Sequence changes in a minibinder against an HTH hxlR-type domain-containing protein

The target is the HTH hxlR-type domain-containing protein from Bacteria, and the sequence shown may be one domain of it.

Target sequence: MKLRKEYTCPLEFIHDILRGKWKTVIMWQIYYRKNPSLSQLQKDIKGISQKILLEQLNELLEYKLVSKEKSLGYPLNVQYYITNDKGMKVIEALKIYQKLGEIYLDELKSISK
Starting binder sequence: GPDEIPTEDVYLDIMEEFLTLMINFAKEQGAEYSELKTKYFNAFFDYAEENPELTEKELLEAKEEFLQGFKEAVLAEQ

Structure prediction before any mutation:
């Protein structure tokens, strides 16, 4: 991922890390669905390709917003977690966005009636 | 098992581990190597997608070959 040489403020850095169509949605699904596997993530996120999911999830892993844990044994079970410090700070912001999104979606349903 | 076509989660985990291993090696070498990472991820991903009959063992062997190619390319740029 390409990072800037200069930043106006720390928000620009976080914006660059979370850049991409799907990164915040991926984090929300990991949080909301309680530690899904990769195949579960792809199924739950409409329209995401495997390649895009892998690339964007890997950036979240690199910046330690997400972690993974493998089961010992068969069949292999790999689950993804929101990290306790950095990842959860993003989740707290996304909770606010979810509430705002609910307000807008409710308004749209009222208008289309 | 290793002699069977992998399940979707095993397949996807092999792909994710490939990305992680390239990132870790690049960090050990002190740079991002973003173009090489993209080149080798696309190459391995496309190879696996074009060969859906590969067993888990064969896919892991291919992963190691592509990973070795990436490492050699990184070292050659130094």
């Amino acid at each position: 991922m390409k990072l800037r040489k200069e930043y106006t403020c720390p928000l620009e850095f976080i914006h660059d890390i979370l850049r991409g169509k799907w990164k915040t949605v991926i984090m929300w699904q990991i949080y909301y669905r309680k530690n899904p596997s990769l195949s579960q993530l792809q199924k739950d996120i409409k329209g995401i390709s495997q390649k895009i999911l892998l690339e964007q999830l890997n950036e979240l892993l690199e910046y330690k917003l997400v972690s993974k844990e493998k089961s010992l044994g068969y069949p292999l079970n790999v689950q993804y977690y929101i990290t306790n410090d950095k990842g959860m700070k993003v989740i707290e912001a996304l909770k606010i966005y979810q509430k705002l999104g609910e307000i807008y979606l409710d308004e749209l349903k009222s208008i289309s009636k | 098992g290793p002699d069977e076509i992998p399940t979707e989660d095993v397949y996807l985990d092999i792909m994710e581990e490939f990305l992680t291993l390239m990132i870790n090696f690049a960090k050990e070498q002190g740079a991002e190597y973003s173009e090489l990472k993209t080149k080798y991820f696309n190459a391995f991903f496309d190879y696996a997608e074009e060969n859906p009959e590969l067993t888990e063992k064969e896919l892991l062997e291919a992963k190691e070959e592509f990973l070795q190619g990436f490492k050699e390319a990184v070292l050659a740029e130094q």

Both the structures and the binding outcomes below are computed from models of the target and binder together; none of them has been measured.

The first variant puts aspartate in place of Glu32, in the loop between the binder's two helices. Glu32 sits close to the target's Glu62, so two negative charges face each other. The variant ranks worse than the starting sequence, which stays the parent sequence. Asp32 makes only slight contact with the target's Met1, while the binder's Asp13 loses its salt bridges to the target's Lys68 and Lys70. Losing those charge pairs probably costs more than the new contact returns.

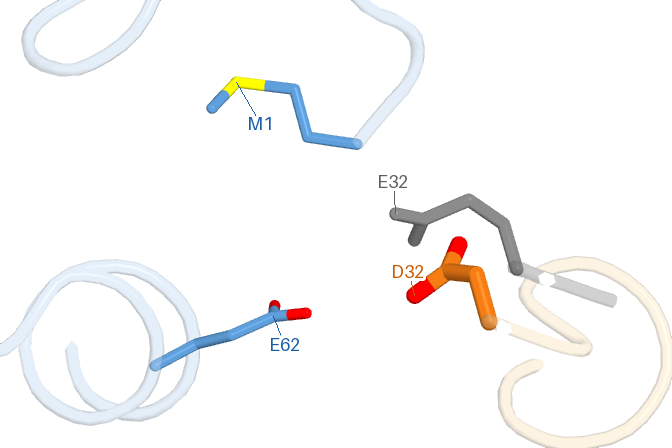
Close-up of aspartate in place of Glu32 on the binder, old side chain gray and new one orange, with target residues Met1 and Glu62 in blue. Only one of the repeated predictions is pictured each time, with dashes for its possible hydrogen bonds; the text counts only contacts that most of the models share.

Next comes lysine in place of Leu12, in helix 1. Leu12 rests against Leu38, Ser39 and Gln50 of the target. This variant is predicted to bind far worse, and the parent sequence is unchanged. The model finds no reliable placement for it, so there are no new contacts to read. A likely reason is that a charged side chain is a poor substitute for a greasy one beside Leu38.

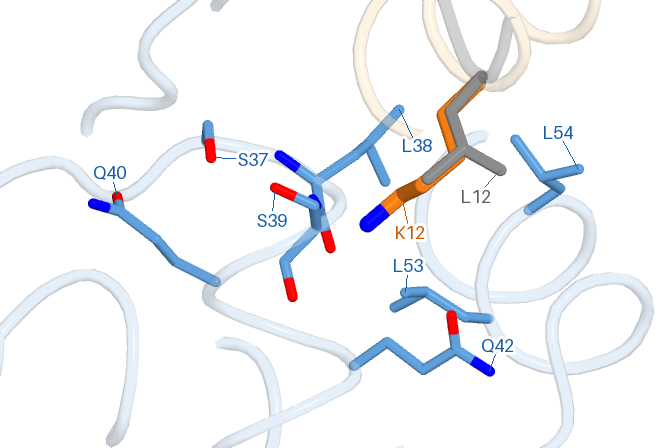
Close-up of lysine in place of Leu12, laid onto the earlier design's pose, with target residues Ser37, Leu38, Ser39, Gln40, Gln42, Leu53 and Leu54.

Another variant has valine in place of Ile23, further along helix 1, where the isoleucine lies against the target's Glu62. It ranks far better and becomes the new parent sequence. Val23 still lies against Glu62, and no other contact is listed as changing. Valine is slightly smaller and just as nonpolar, but the contacts do not explain so large a gain.

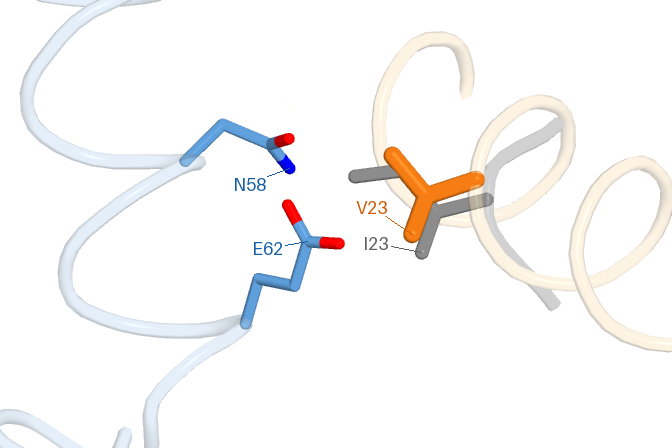
Close-up of valine in place of Ile23, with target residues Asn58 and Glu62.

Two changes now come together: glutamate in place of Asp13 and tyrosine in place of Phe41. Asp13, in helix 1, pairs with the target's Lys68 and Lys70 and touches Val78. Phe41, in helix 2, packs against Lys51, Leu54 and Glu55. The pair is predicted to bind far more weakly, so the Val23 design remains the parent sequence. Neither new side chain gets a dependable position in the model, and this variant alone cannot say which change does the harm.

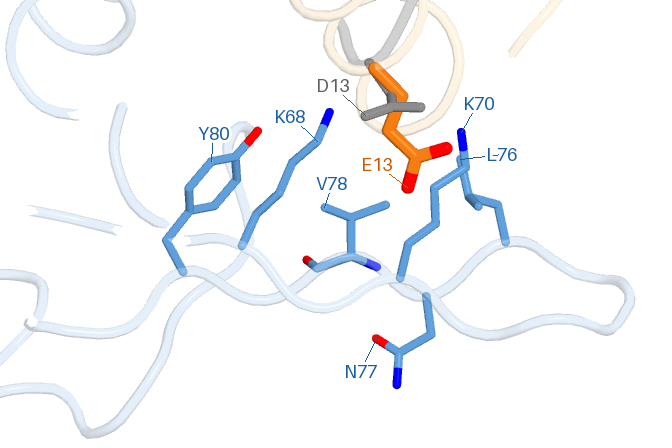
Close-up of glutamate in place of Asp13, laid onto the earlier design's pose, with target residues Lys68, Lys70, Leu76, Asn77, Val78 and Tyr80.

Aspartate in place of Glu32 returns, this time in the parent sequence that carries Val23. The glutamate again sits near the target's Glu62 with the same charge. The variant ranks worse, and the parent sequence stays. Asp32 now hydrogen-bonds to the backbone of the target's Met1 and Lys2, and the binder's Glu8 gains a hydrogen bond to Gln50. However, Asp32 is still near Glu62, and Asp13 again loses both lysine partners, which may outweigh the gains.

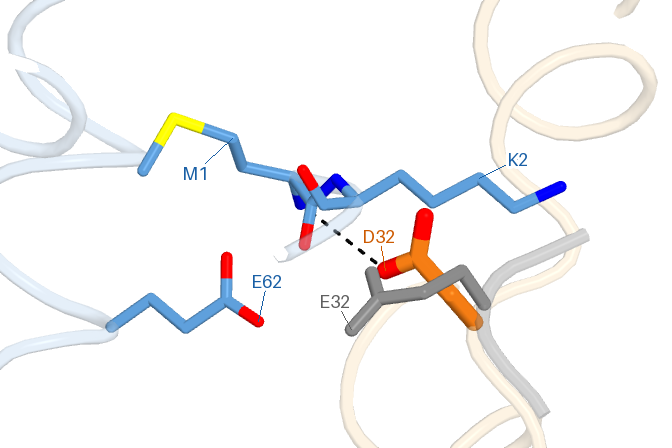
Close-up of aspartate in place of Glu32 in the Val23 parent, with target residues Met1, Lys2 and Glu62.

Near the start of helix 1, the next variant has glutamine in place of Asp9. The aspartate hydrogen-bonds to Ser37 and Ser39 of the target, and also to the backbone of Ser39. The variant is predicted to bind far worse and is not carried forward. The model gives no trustworthy pose. Glutamine is longer and uncharged, so it may not fit the same set of hydrogen bonds.

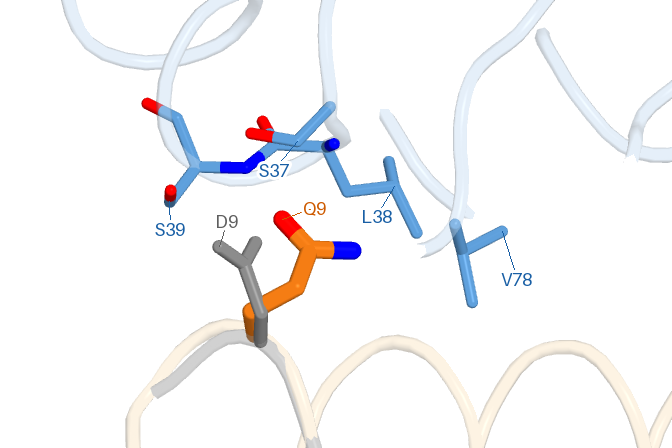
Close-up of glutamine in place of Asp9, laid onto the earlier design's pose, with target residues Ser37, Leu38, Ser39 and Val78.

Phenylalanine in place of Glu16 is a bigger shift in character. Glu16, mid-helix 1, hydrogen-bonds to the target's Asn58, touches Leu61 and forms a salt bridge with Lys68. The variant ranks far worse, leaving the parent sequence as it was. Phe16 does find many neighbors: Leu38, Leu54, Leu57, Asn58, Leu61 and Tyr80. Lys27 of the binder also pairs with Glu62. Yet the salt bridge from position 16 is gone, Asp13 loses Lys68 and Lys70, and Met15 leaves Leu54. The added greasy contact apparently does not repay the lost charge pairing.

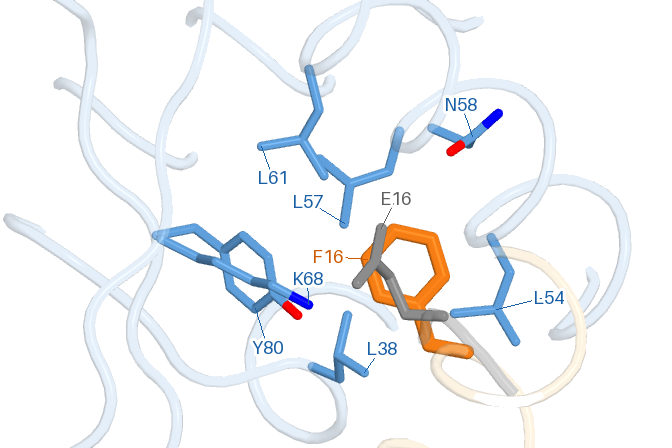
Close-up of phenylalanine in place of Glu16, with target residues Leu38, Leu54, Leu57, Asn58, Leu61, Lys68 and Tyr80.

At position 8, in helix 1, proline in place of Glu8 replaces a side chain that lies against the target's Ser39. The variant is predicted to bind far more weakly, and the parent sequence holds. Pro8 has no lasting contact with the target, and Asp13's two salt bridges disappear as well. Proline is uncharged and fits poorly within helices, which may disturb this stretch of the binder.

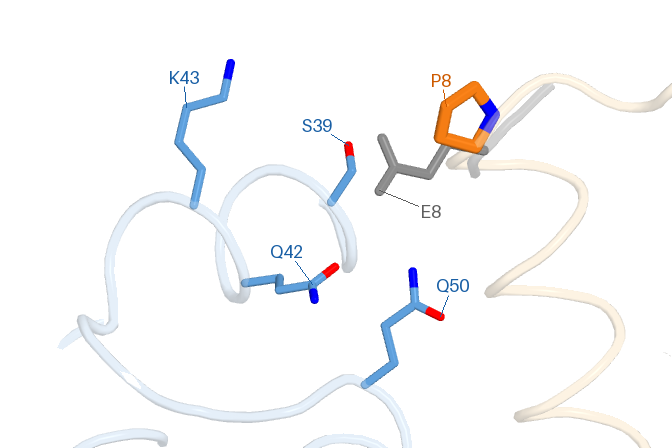
Close-up of proline in place of Glu8, with target residues Ser39, Gln42, Lys43 and Gln50.

The following variant combines asparagine in place of Asp9 with phenylalanine in place of Leu12. Asp9 holds Ser37 and Ser39 by hydrogen bonds, and Leu12 packs on Leu38, Ser39 and Gln50. Together they rank worse, so the parent sequence is kept. Asn9 now hydrogen-bonds to the backbone of the target's Leu76 instead of to the serines, while Phe12 keeps leucine's neighbors and adds Leu54. Losing the serine bonds is a plausible cost, but the pair does not separate the two effects.

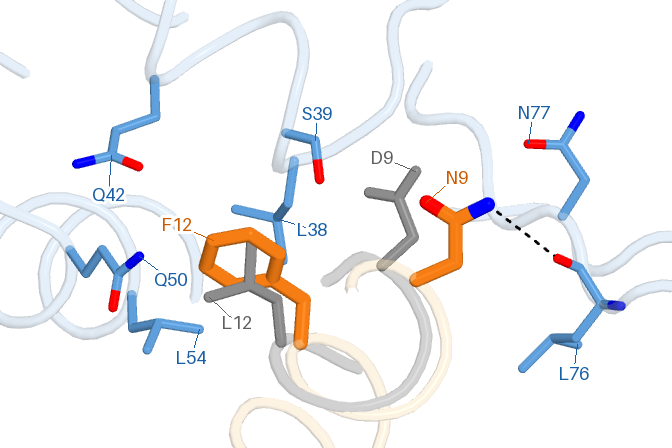
Close-up of phenylalanine in place of Leu12 and asparagine in place of Asp9, with target residues Leu38, Ser39, Gln42, Gln50, Leu54, Leu76 and Asn77.

Another double variant has isoleucine in place of Leu12 and tyrosine in place of Leu19. Leu12 makes the contacts just described, and Leu19 packs on the target's Leu54 and Asn58. This variant is predicted to bind worse, and the parent sequence stays. Ile12 keeps only Leu38. Tyr19 touches Asn58 and Glu62 and hydrogen-bonds to Glu62, but loses Leu54. Elsewhere, Glu8 gains Gln50 and Glu16 gains Tyr80, while Asp9 loses its bonds to Ser39. Reduced nonpolar packing may be part of the cause, with no way to divide it between the two changes.

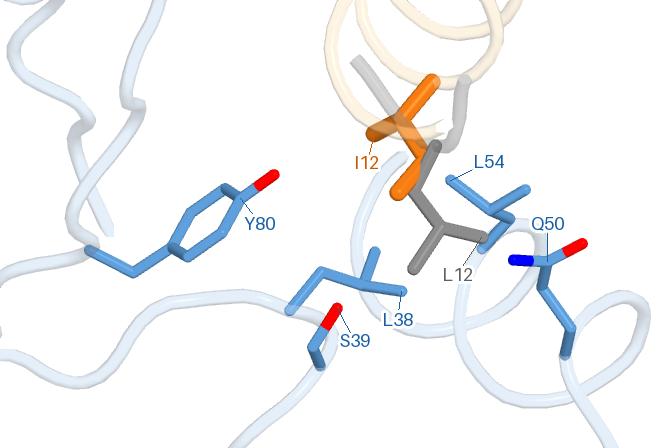
Close-up of isoleucine in place of Leu12, with target residues Leu38, Ser39, Gln50, Leu54 and Tyr80.

Isoleucine in place of Val10 and alanine in place of Glu17 are tried together, both in helix 1. Val10 packs on the target's Leu76, and Glu17 forms salt bridges with Lys68 and Lys70. The variant ranks far worse and is set aside. Ile10 still packs on Leu76, but Ala17 has no stable contact. Alanine has no charge to offer the lysines, a likely contributor, though the effect of isoleucine is not isolated.

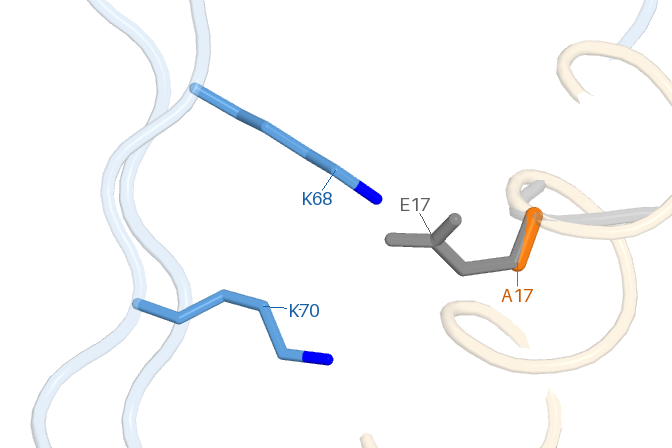
Close-up of alanine in place of Glu17, with target residues Lys68 and Lys70.

Asparagine in place of Asp9 now appears by itself. The aspartate's bonds to Ser37 and Ser39 are again what is at stake. The variant is predicted to bind worse, and the parent sequence is retained. Asn9 keeps a hydrogen bond to Ser39 but loses Ser37 and the backbone of Ser39. Asparagine is close to aspartate in size, so the missing negative charge probably matters. This change alone is also enough to make a design rank worse, as the earlier pair did.

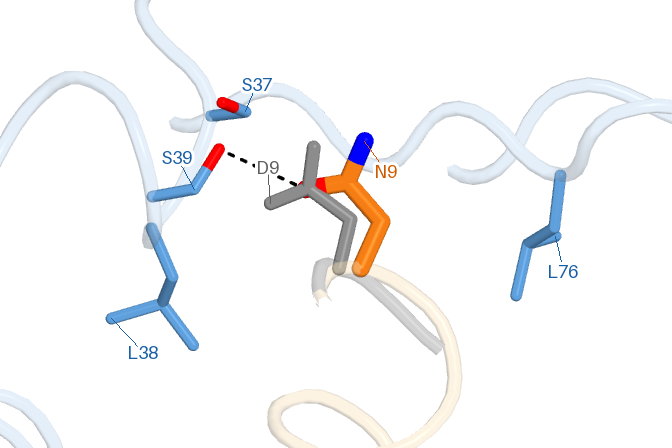
Close-up of asparagine in place of Asp9, with target residues Ser37, Leu38, Ser39 and Leu76.

Tyrosine in place of Phe41 is also tested alone, replacing the ring that packs on Lys51, Leu54 and Glu55. It ranks far worse, and the parent sequence does not change. The model again offers no firm placement. Tyrosine differs from phenylalanine by one hydroxyl, so the added polarity may be unwelcome here. The earlier pair with Glu13 can therefore be explained by Tyr41 alone, which leaves Glu13 unjudged.

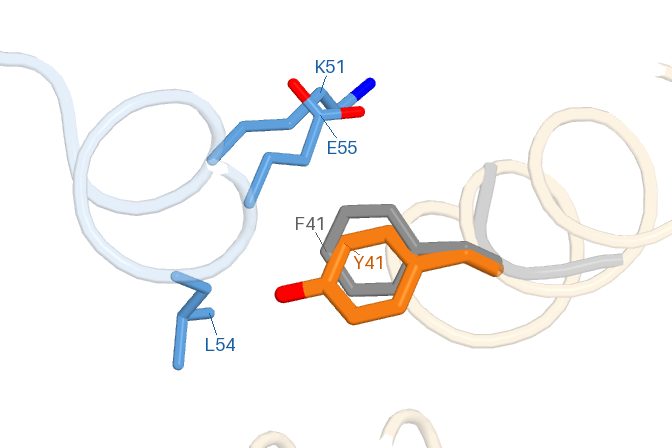
Close-up of tyrosine in place of Phe41, laid onto the earlier design's pose, with target residues Lys51, Leu54 and Glu55.

Next, lysine in place of Tyr11 is joined by aspartate in place of Glu32. Tyr11, in helix 1, only grazes the target's Gln50, and Glu32 faces Glu62. The pair is predicted to bind better and becomes the new parent sequence. Lys11 has no steady contact, while Asp32 hydrogen-bonds to the backbone of Met1 and Lys2 and packs on both. Glu8 gains Gln50, Lys27 pairs with Glu62, and Asp13 keeps its lysines. Asp32 alone ranks worse in the same parent, so the gain depends on Lys11 being present, though the contacts do not show how.

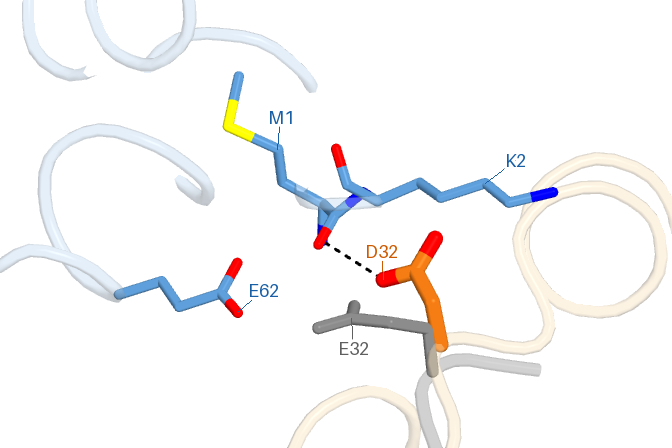
Close-up of aspartate in place of Glu32, from the variant that also carries Lys11, with target residues Met1, Lys2 and Glu62.

Arginine in place of Phe41 goes into this new parent sequence, where the phenylalanine still packs on Lys51, Leu54 and Glu55. The variant is predicted to bind far worse and is dropped. No convincing pose emerges. A positive charge next to the target's Lys51, in place of a nonpolar ring, is a reasonable suspect.

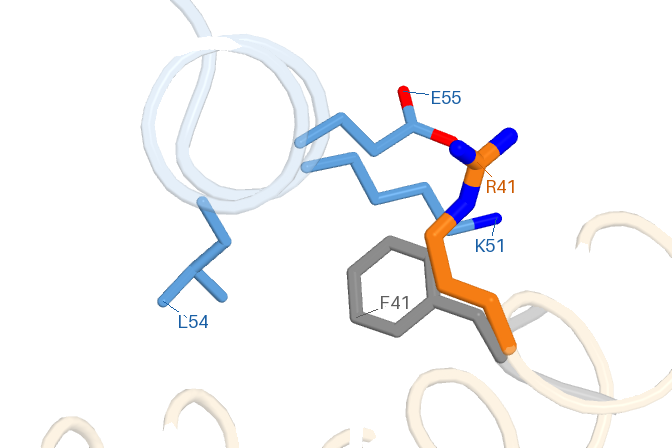
Close-up of arginine in place of Phe41, laid onto the earlier design's pose, with target residues Lys51, Leu54 and Glu55.

Tyrosine in place of Phe41 is then tried in the same parent sequence, against the same three target residues. It ranks far worse, and the parent sequence stands. This time the model does place it: Tyr41 hydrogen-bonds to the backbone of Lys51 and touches Lys51 and Glu55, but no longer packs on Leu54. The lost nonpolar contact probably outweighs the new hydrogen bond.

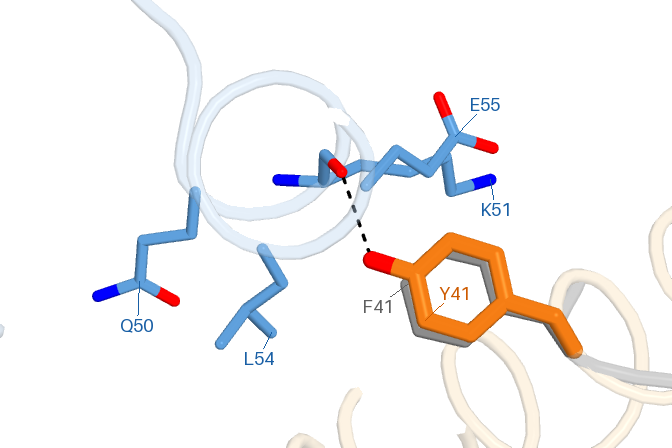
Close-up of tyrosine in place of Phe41 in the parent carrying Lys11, Val23 and Asp32, with target residues Gln50, Lys51, Leu54 and Glu55.

One more pair has aspartate in place of Glu16 and glutamine in place of Phe45. Glu16 engages Asn58, Leu61 and Lys68, while Phe45, in helix 2, packs on Gln50, Lys51 and Leu54. The variant is predicted to bind far more weakly, and the parent sequence remains. Neither side chain is placed with confidence. Aspartate is shorter and glutamine is polar, so either could hurt, and the pair cannot tell them apart.

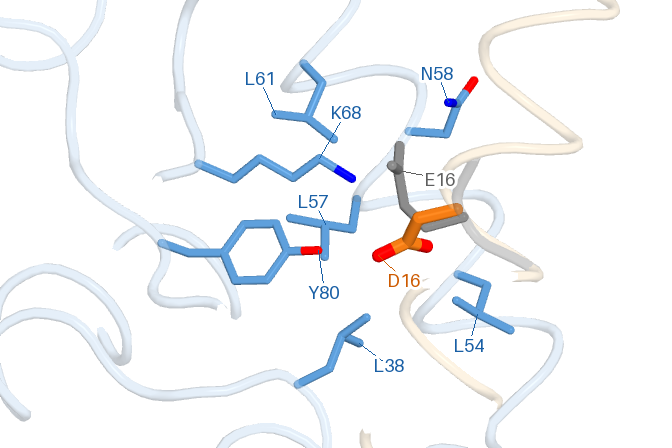
Close-up of aspartate in place of Glu16, laid onto the earlier design's pose, with target residues Leu38, Leu54, Leu57, Asn58, Leu61, Lys68 and Tyr80.

The best design overall is therefore the parent sequence with Lys11, Val23 and Asp32, which ranks far better than the starting sequence.

Final binder sequence: GPDEIPTEDVKLDIMEEFLTLMVNFAKEQGADYSELKTKYFNAFFDYAEENPELTEKELLEAKEEFLQGFKEAVLAEQ

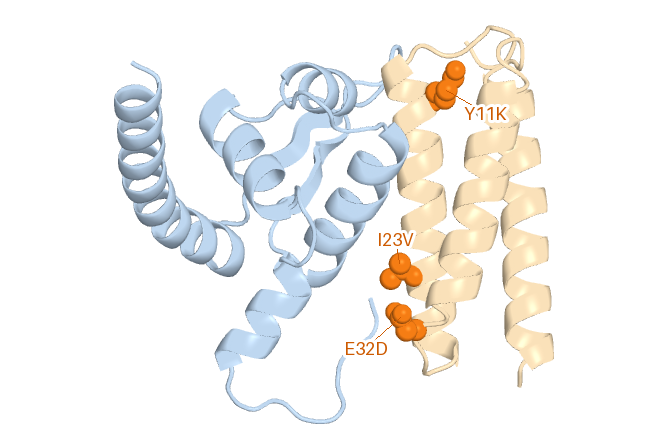
The whole final complex, target pale blue and binder pale orange, with the side chains that differ from the start as orange spheres.

Taken together, the predictions favor a binder that sets nonpolar side chains against the target's Leu38 and Leu54 and negative ones near its Lys68 and Lys70. Position 41 wants phenylalanine: tyrosine and arginine each rank far worse alone. Position 12 favors leucine. Lysine there is clearly disfavored, while phenylalanine and isoleucine are tried only alongside other changes. Position 9 favors aspartate, which holds Ser37 and Ser39 better than asparagine or glutamine. Position 16 favors glutamate over phenylalanine, and proline at position 8 is best avoided. Valine suits position 23, for reasons the contacts leave open. Aspartate at position 32 helps only in company with Lys11. Keeping Glu17 and Phe45 looks prudent, but both are tested only in pairs, so that advice is less certain. The broader caution is that extra contacts, or a new hydrogen bond, do not make up for a lost charge pair or lost nonpolar packing in these models.